Designing an antibody against a Pseudomonas DUF2513 domain-containing protein

Target sequence: MKRDKELALRMLQVVQENADTEGMDLAHLRGALPGRHGVWTAEMIYHLGLLVEAGYLSKKAATDIDPTTVQLTWAGHDLIEQLMK

Starting antibody, with VH and VL each numbered sequentially: VH: EVQLQESGPSLVKPSQTLSLTCSVTGDSITSDYSSWIRKFPGNKLEYMGYISARGGTVYHPSLKSRISITRDTSKNQYYLQLNSVTTEDTATYYCARDYTIYWGQGTSVTVSS VL: DIVLTQSPATLSVTPGDSVSLSCRASQSVGKFLHWYQQKSHESPRLLIKYATQSVSGIPSRFSGSGSGTDFTLSINSVETEDFGMYFCQQVHKKLLTFGGGTKLEIK

Co-folded model of the target and the binder:
């Protein structure tokens, strides 16, 4: 599977625009992207995994009542700036 | 396609418990939040609460003493119980999922003696 | 609770008019706001998600704008099928809330 820099940038921008100090619900990241709601495509899962593993997003696991959340890291902000050049 | 279908009684007497079922097809109830919403006469909508993918519940504070949301993952169904109903609980009840992107058809419930 | 205030409560228009419906939140909800249409005896129909995003299958005459506390749903050239109730909903906090609705009716 190939990296899609446009998809990666879009994911980072959604988090930048919408996360508060606690991050944002991972379900909202899915909901703000094109395509069928609630359905993570293999390509989306792949890119989310790359961004989290590389440290551009941090991921906090769900609890019994709180959802899985994501937050933009300092490096994630830098990557947005780099990809927009 | 995700589909939601409410079922249960259309008439409940005051002081009884209202019990509703939401049957879900096209997705697992363990993949996202599952919620109940009601619409009162006069077109006011109230978000009653949810059961999370992991089974935790959050309820509207005004209902917290009377409401229970449960599920049966083997049937892919989730349930509403509302205790000690009054005529003020007369409404159309909806099940909804994915931050209310998906809605059931709704079921009308009248609380009357 | 985050209170959503919709105005006007009723809006009477002639088909072909362009209209704007307002939703104001008591505290910032960012872009976490959805717009719905509900006709009699139907489930709510999602029109706009995340304040500004179009939804597949919704006519392009529907658009949304705003962020934070002030939001607008615009209908360019109202058609007869557009009459009914319109609701905003915040999806920012765990306990979601709805606006009181705007009734769009024929003049």
């Amino acid at each position: 599977m190939k990296r899609d820099k446009e998809l990666a940038l879009r994911m980072l921008q959604v988090v930048q625009e919408n996360a508060d100090t606690e991050g944002m619900d991972l379900a909202h990241l899915r909901g703000a992207l094109p395509g069928r709601h609630g359905v993570w495509t293999a390509e989306m899962i792949y890119h989310l995994g790359l961004l989290v593993e590389a440290g551009y997003l941090s991921k906090k696991a769900a609890t019994d009542i709180d959802p899985t959340t994501v937050q933009l890291t300092w490096a994630g902000h830098d990557l947005i700036e780099q990809l927009m050049k | 396609e995700v589909q939601l279908q409410e079922s249960g009684p259309s008439l409940v007497k005051p002081s009884q418990t209202l019990s509703l079922t939401c049957s879900v097809t096209g997705d697992s109830i363990t993949s996202d939040y599952s919620s109940w919403i009601r619409k009162f006469p006069g077109n006011k909508l109230e978000y009653m609460g949810y059961i999370s993918a992991r089974g935790g519940t959050v309820y509207h504070p005004s209902l917290k003493s009377r409401i229970s949301i449960t599920r049966d993952t083997s049937k892919n169904q989730y349930y509403l119980q509302l205790n000690s109903v009054t005529t003020e609980d007369t409404a159309t009840y909806y099940c909804a999922r994915d931050y209310t992107i998906y809605w059931g058809q709704g079921t009308s419930v009248t609380v009357s003696s | 609770d985050i209170v959503l205030t919709q105005s006007p409560a009723t809006l009477s228009v002639t088909p072909g008019d362009s209209v704007s419906l307002s939703c104001r939140a008591s505290q910032s909800v960012g872009k976490f706001l959805h717009w719905y249409q509900q006709k009699s005896h139907e489930s709510p129909r999602l029109l706009i998600k995340y304040a500004t995003q179009s939804v597949s299958g919704i006519p392009s005459r529907f658009s949304g704008s705003g962020s934070g506390t002030d939001f607008t749903l615009s209908i360019n050239s109202v058609e007869t099928e557009d009459f009914g109730m319109y609701f905003c909903q915040q999806v920012h906090k765990k306990l979601l809330t709805f606006g009181g609705g705007t009734k769009l009716e024929i003049k």

All structures here, and all judgments of whether binding rises, falls or holds, are computed rather than measured.

Round 1. Problem: VH Tyr33 rests on target Pro67, while VL Tyr50 hydrogen-bonds to target His28 and lies against Gly31 and Ala32. What do VH Y33D and VL Y50I do? Solution: Predicted affinity falls sharply, and no reliable pose emerges. Either lost ring could be responsible.

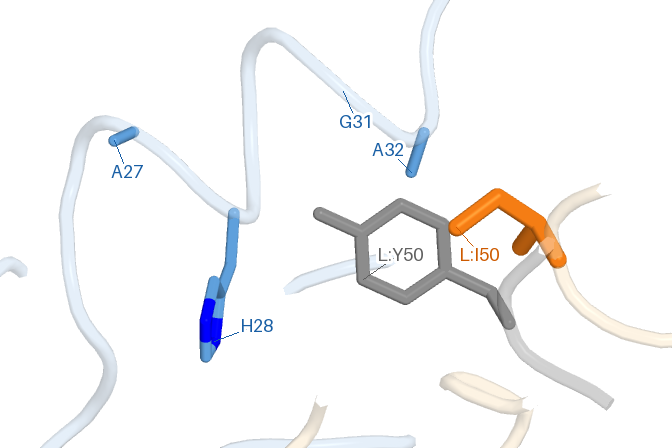
VL Y50I near target His28, Gly31 and Ala32, with the old side chain gray, the new one orange and target residues blue. Here and below, any dashes link polar atoms that lie close in one sampled model; the description keeps to bonds found in a majority of the models.

Round 2. Problem: VL Lys31 grazes target Asn18. What if K31Q accompanies VL Y50L at the His28 contact? Solution: The modelled interaction gets much weaker, with no dependable pose. Leucine cannot supply tyrosine's hydrogen bond, a plausible cause.

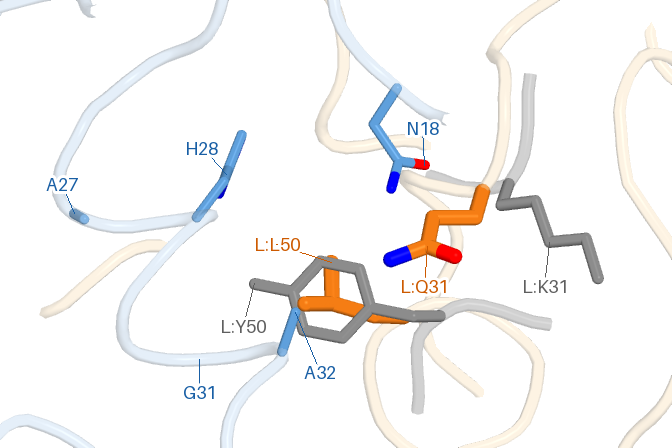
VL K31Q and Y50L near target Asn18 and His28.

Round 3. Problem: VH Ile101 touches target His37, and VL Gln53 hydrogen-bonds to target Ala32's backbone. How do VH I101K and VL Q53K fare? Solution: They are predicted to be strongly deleterious, leaving the pose uncertain. Added positive charge may suit the target poorly near Arg10 and Arg36.

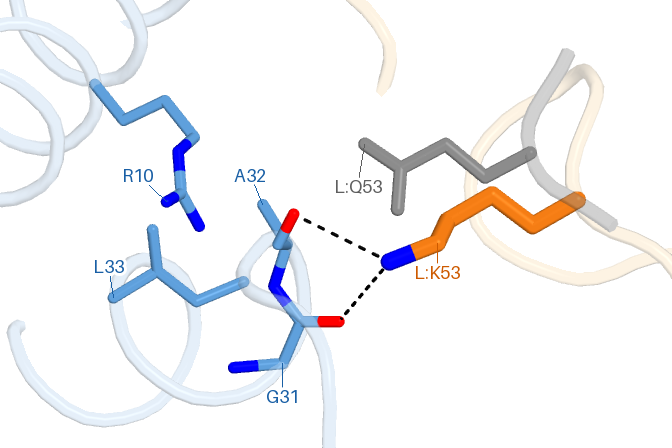
VL Q53K near target Arg10, Gly31 and Ala32.

Round 4. Problem: VL Lys31 brushes target Asn18, and VL Val91 contacts target His28, hydrogen-bonding through its own backbone. What follows from VL K31E and V91I? Solution: Predicted affinity rises, and this becomes the working design. Ile91 keeps valine's contacts. Glu31 forms a salt bridge with target Arg10 and a backbone hydrogen bond to Asn18, perhaps outweighing repulsion from target Glu17 and the loss of some VH contacts.

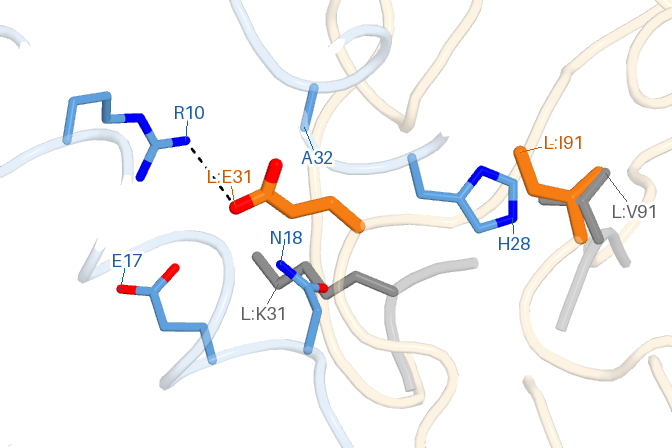
VL K31E and V91I near target Arg10, Glu17, Asn18 and His28.

Round 5. Problem: VH Arg54 lies along target Ala62, Thr63 and Asp64, VH Thr100 has no steady contact, and VL Gly30 skims target Glu17 and Asn18. What about VH R54S and T100Y with VL G30F? Solution: This variant is predicted to bind far more weakly. Phe30 reaches target Asn18 and Asp20, and Tyr100 finds no partner. Ser54 only grazes Thr63, so shortening that side chain may be costly.

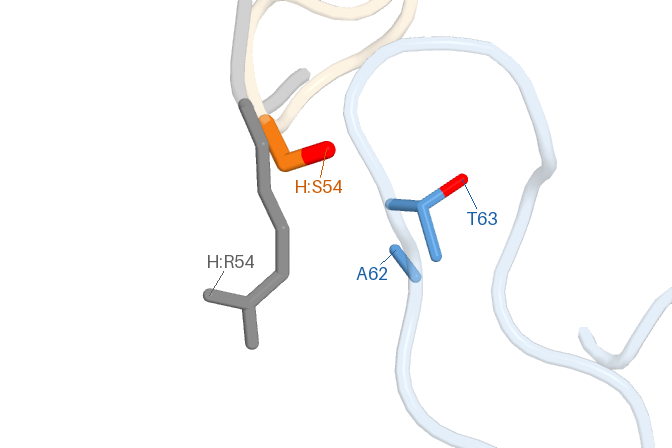
VH R54S near target Ala62 and Thr63, with the old binder laid onto the new pose.

Round 6. Problem: VH Tyr33 lightly touches target Asp25 and Ile65 through Pro67, VH Tyr102 brushes target His37, and VL Tyr50 holds target His28. What happens with VH Y33F and Y102F plus VL Y50M? Solution: Predicted affinity drops steeply, without a trustworthy pose. Three hydroxyls disappear, but suspicion falls on VL Tyr50, the best engaged of these residues.

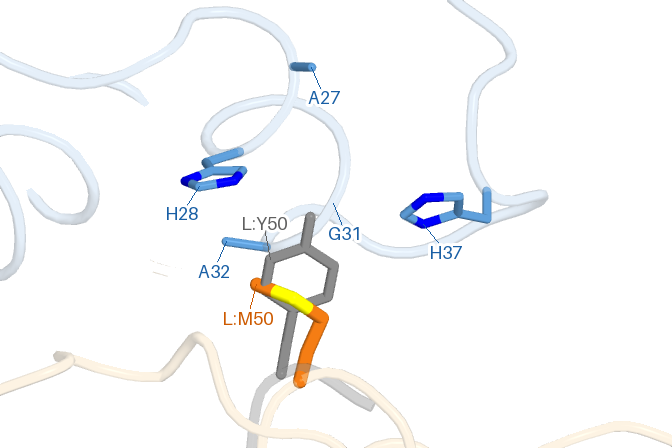
VL Y50M near target His28, Gly31 and Ala32.

Round 7. Problem: VH Ser52 hydrogen-bonds to target Asp64's backbone, VH Tyr99 engages target Asp25 and His28, and VH Ile101 meets target His37. How do VH S52Y, Y99N and I101K perform? Solution: They are expected to reduce affinity greatly, and no pose is convincing. Crowding at 52, lost aromatic surface or the new charge could each contribute.

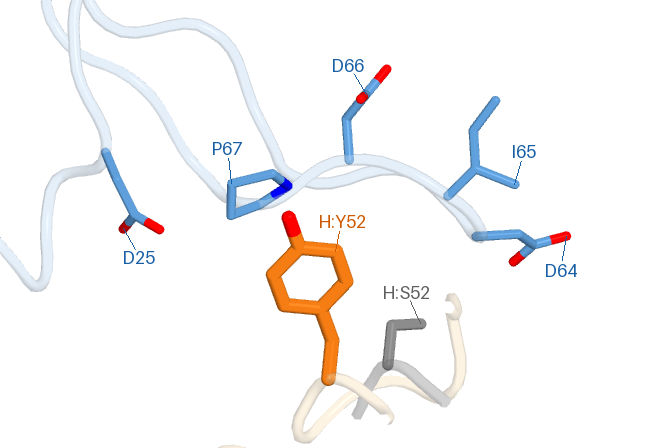
VH S52Y near target Asp64, Ile65 and Pro67.

Round 8. Problem: VH Arg54 covers target Ala62 through Asp64, and VL Gly30 skims target Glu17 and Asn18. What do VH R54S and VL G30F do without T100Y? Solution: The modelled interaction gets weaker, though less drastically than in round 5. Phe30 again meets target Asn18 and Asp20. Ser54 hydrogen-bonds to Asp64's backbone, which probably cannot replace arginine's broad contact.

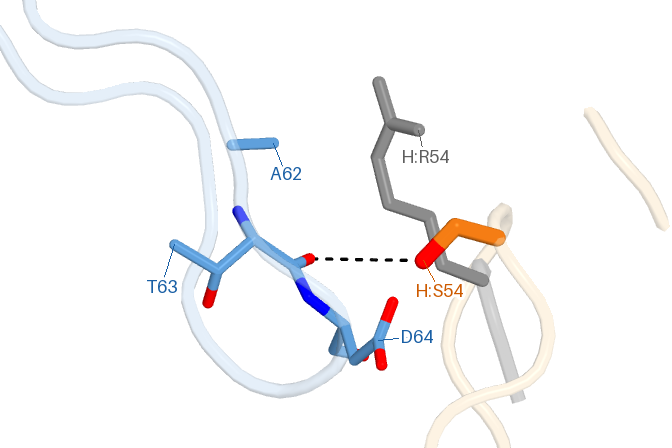
VH R54S near target Ala62, Thr63 and Asp64.

Round 9. Problem: VH Tyr50 hydrogen-bonds to target Ile65's backbone, VL Phe32 contacts target Asn18, Met24 and His28, and VL Tyr50 also holds His28. What comes of VH Y50H with VL F32Y and Y50N? Solution: Predicted affinity plunges, and the pose is unresolved. Four different replacements of VL Tyr50 now share this result, suggesting its ring and hydroxyl matter, although none was tested alone.

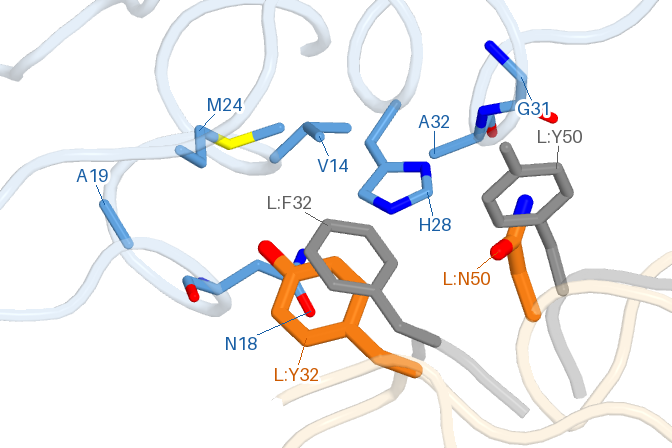
VL F32Y and Y50N near target Asn18, Met24 and His28, with the variant laid onto the earlier pose.

Round 10. Problem: VH Asp98 hydrogen-bonds to target His37, and VL Val29 grazes target Asn18. What is the effect of VH D98Q and VL V29N? Solution: The pair is predicted to be highly deleterious, yielding no reliable pose. Glutamine may fit His37 poorly, or asparagine may unsettle the VL loop.

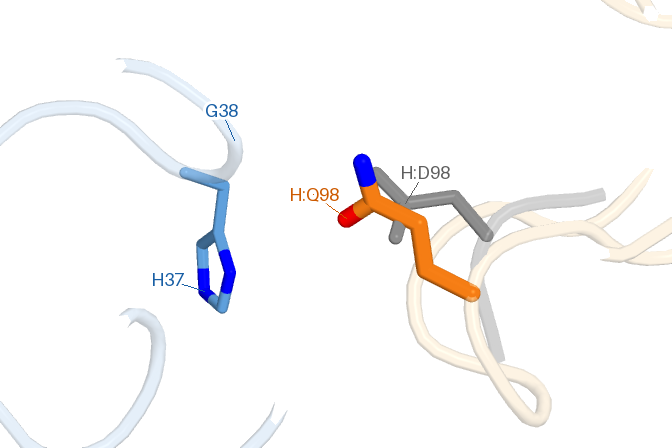
VH D98Q near target His37 and Gly38.

Round 11. Problem: VH Gly56 shares a backbone-to-backbone hydrogen bond with target Asp64, and VH Asp98 contacts target His37. What do VH G56L and D98R bring? Solution: The modelled interaction becomes far weaker, with no credible pose. Such a close backbone approach may leave no room for leucine, and arginine reverses the charge beside His37.

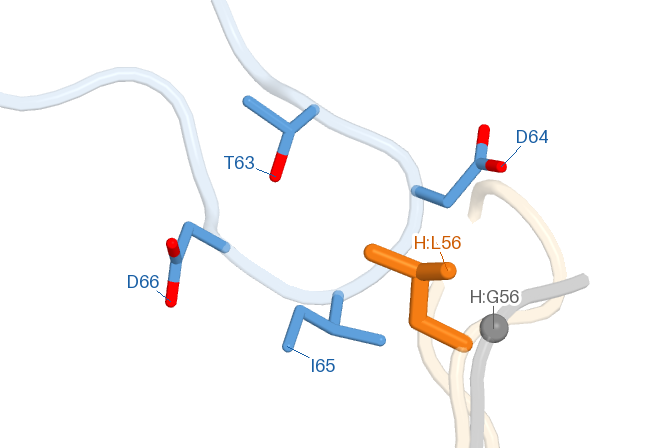
VH G56L near target Asp64 and Ile65, with the variant laid onto the earlier pose.

Round 12. Problem: Alongside VH Gly56's bond to target Asp64, VL Lys49 brushes target His37 and VL Lys94 forms a salt bridge with target Asp66. What about VH G56V with VL K49H and K94T? Solution: Predicted affinity falls heavily, again without a settled pose. Valine may crowd the target backbone, and threonine cannot make the salt bridge.

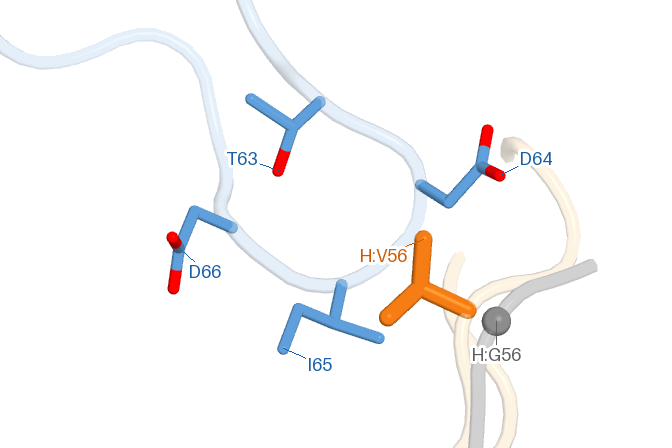
VH G56V near target Asp64 and Asp66, with the variant laid onto the earlier pose.

Round 13. Problem: VH Thr100 lacks a steady partner, VL Gly30 skims target Glu17 and Asn18, and VL Phe32 contacts target Asn18, Met24 and His28. How does VH T100Y fare with VL G30F and F32L? Solution: The trio is expected to enhance affinity greatly and becomes the working design. Phe30 covers Asn18 and target Asp20, Leu32 retains Asn18 and His28, and VL His92 gains a hydrogen bond to Asp20. Tyr100 makes no steady contact. The smaller leucine may let the VL loop settle better, but no mutation is isolated.

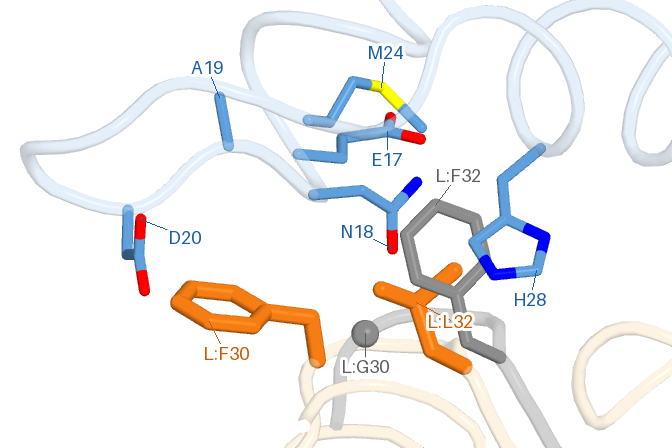
VL G30F and F32L near target Asn18, Asp20, Met24 and His28.

Round 14. Problem: VH Ser52 bonds to target Asp64's backbone, and VL Lys49 lightly touches target Gly31, Gly35 and His37. What do VH S52R and VL K49L change? Solution: The variant is predicted to bind much more weakly. Leu49 meets His37, and Arg52 bonds to the backbone of target Thr63 and Asp66. However, VH Tyr50 and Val58 lose target Ile65, suggesting that bulk at 52 disturbs its neighbors.

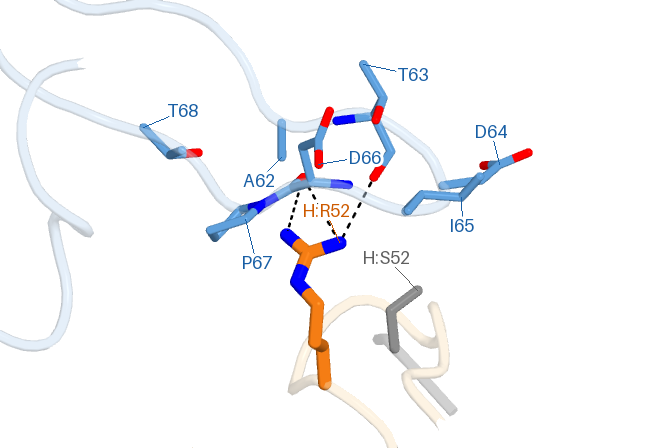
VH S52R near target Thr63, Asp64, Ile65 and Asp66.

Round 15. Problem: VH Arg54 spans target Ala62 through Asp64, and VL Phe30 covers target Asn18 and Asp20. What follows from VH R54T and VL F30N? Solution: Predicted affinity falls markedly. Asn30 bonds to Asn18's backbone, but both it and VL His92 lose Asp20, while Thr54 only skims Thr63 and Asp64. Reduced packing at both sites is the likely cost.

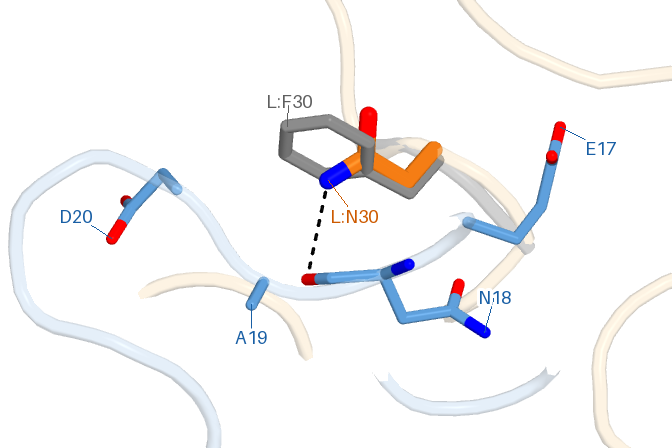
VL F30N near target Asn18 and Asp20.

Round 16. Problem: VL Glu31 sits near target Glu17, VL Gln53 bonds to target Ala32's backbone, and VL Lys94 pairs with target Asp66. How do VL E31S, Q53F and K94E perform? Solution: They are expected to reduce affinity. Ser31 removes a repulsion, but Phe53 touches Ala32 without a hydrogen bond and Glu94 loses Asp66. Those losses probably dominate.

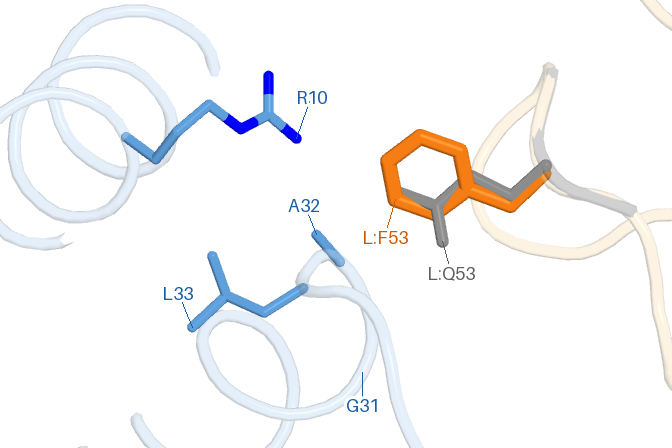
VL Q53F near target Gly31 and Ala32.

Round 17. Problem: VH Tyr50 bonds to target Ile65's backbone, and VH Arg54 lines target Ala62 through Asp64. What about VH Y50W and R54Q? Solution: The pair is predicted to be roughly neutral, so the working design stays. Trp50 rests on Ile65 and Gln54 on Ala62. Glutamine's length may preserve enough packing, unless tryptophan is compensating.

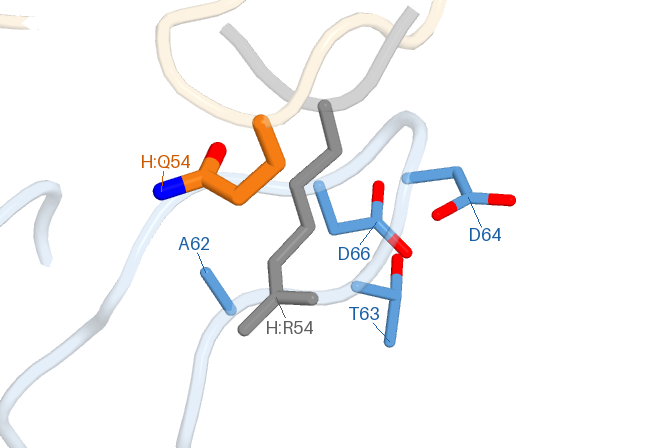
VH R54Q near target Ala62, Thr63 and Asp64.

Round 18. Problem: VH Tyr50 bonds to target Ile65's backbone, while VL Leu96 has no steady target contact. What do VH Y50L and VL L96Y do? Solution: The modelled interaction gets stronger, and both mutations are kept. Neither new residue steadily touches the target, so the contacts do not explain the gain.

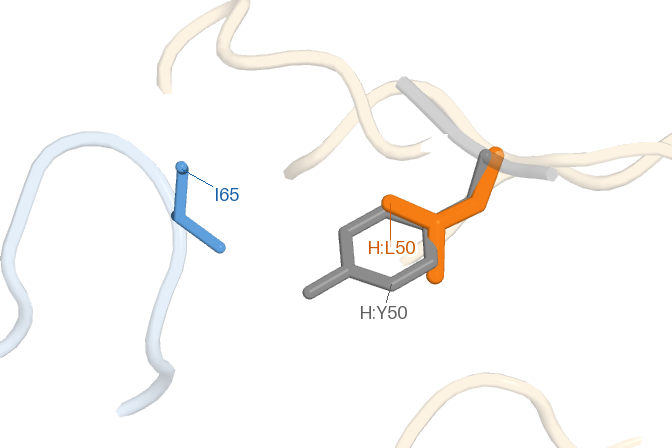
VH Y50L near target Ile65.

The best design carries VH Y50L and T100Y with VL G30F, K31E, F32L, V91I and L96Y. It has a confidently modelled interface and is predicted to bind far more tightly than the start.

Final sequence: VH: EVQLQESGPSLVKPSQTLSLTCSVTGDSITSDYSSWIRKFPGNKLEYMGLISARGGTVYHPSLKSRISITRDTSKNQYYLQLNSVTTEDTATYYCARDYYIYWGQGTSVTVSS VL: DIVLTQSPATLSVTPGDSVSLSCRASQSVFELLHWYQQKSHESPRLLIKYATQSVSGIPSRFSGSGSGTDFTLSINSVETEDFGMYFCQQIHKKLYTFGGGTKLEIK

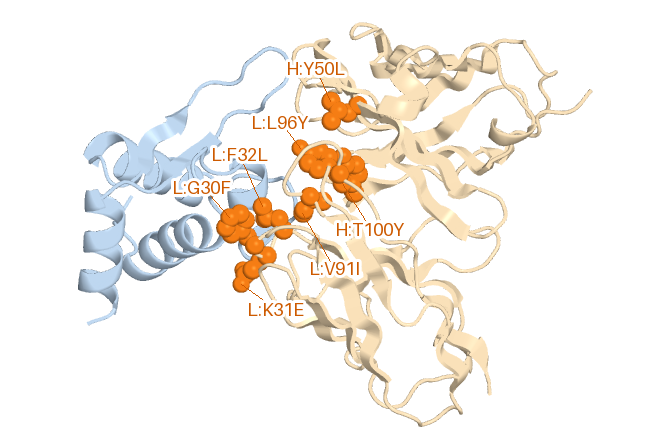
The final complex, with the target pale blue, the binder pale orange and side chains that differ from the start as orange spheres.

The predictions favor surrounding target His28 with tyrosines at VL 50 and VH 99 and aliphatic side chains at VL 32 and 91. They favor phenylalanine at VL 30 over target Asn18 and Asp20, glutamine at VL 53 beside target Ala32, and VH Asp98 and Ile101 against target His37. The acidic target loop around Asp64 and Asp66 appears to suit a small VH Ser52, VH Gly56, a long side chain at VH 54 and a positive VL Lys94.

They disfavor replacing VL Tyr50, adding bulk at VH 52 or 56, shortening VH 54 to serine or threonine, and placing lysine at VH 101. Because every round combines mutations, each single-position preference remains an inference.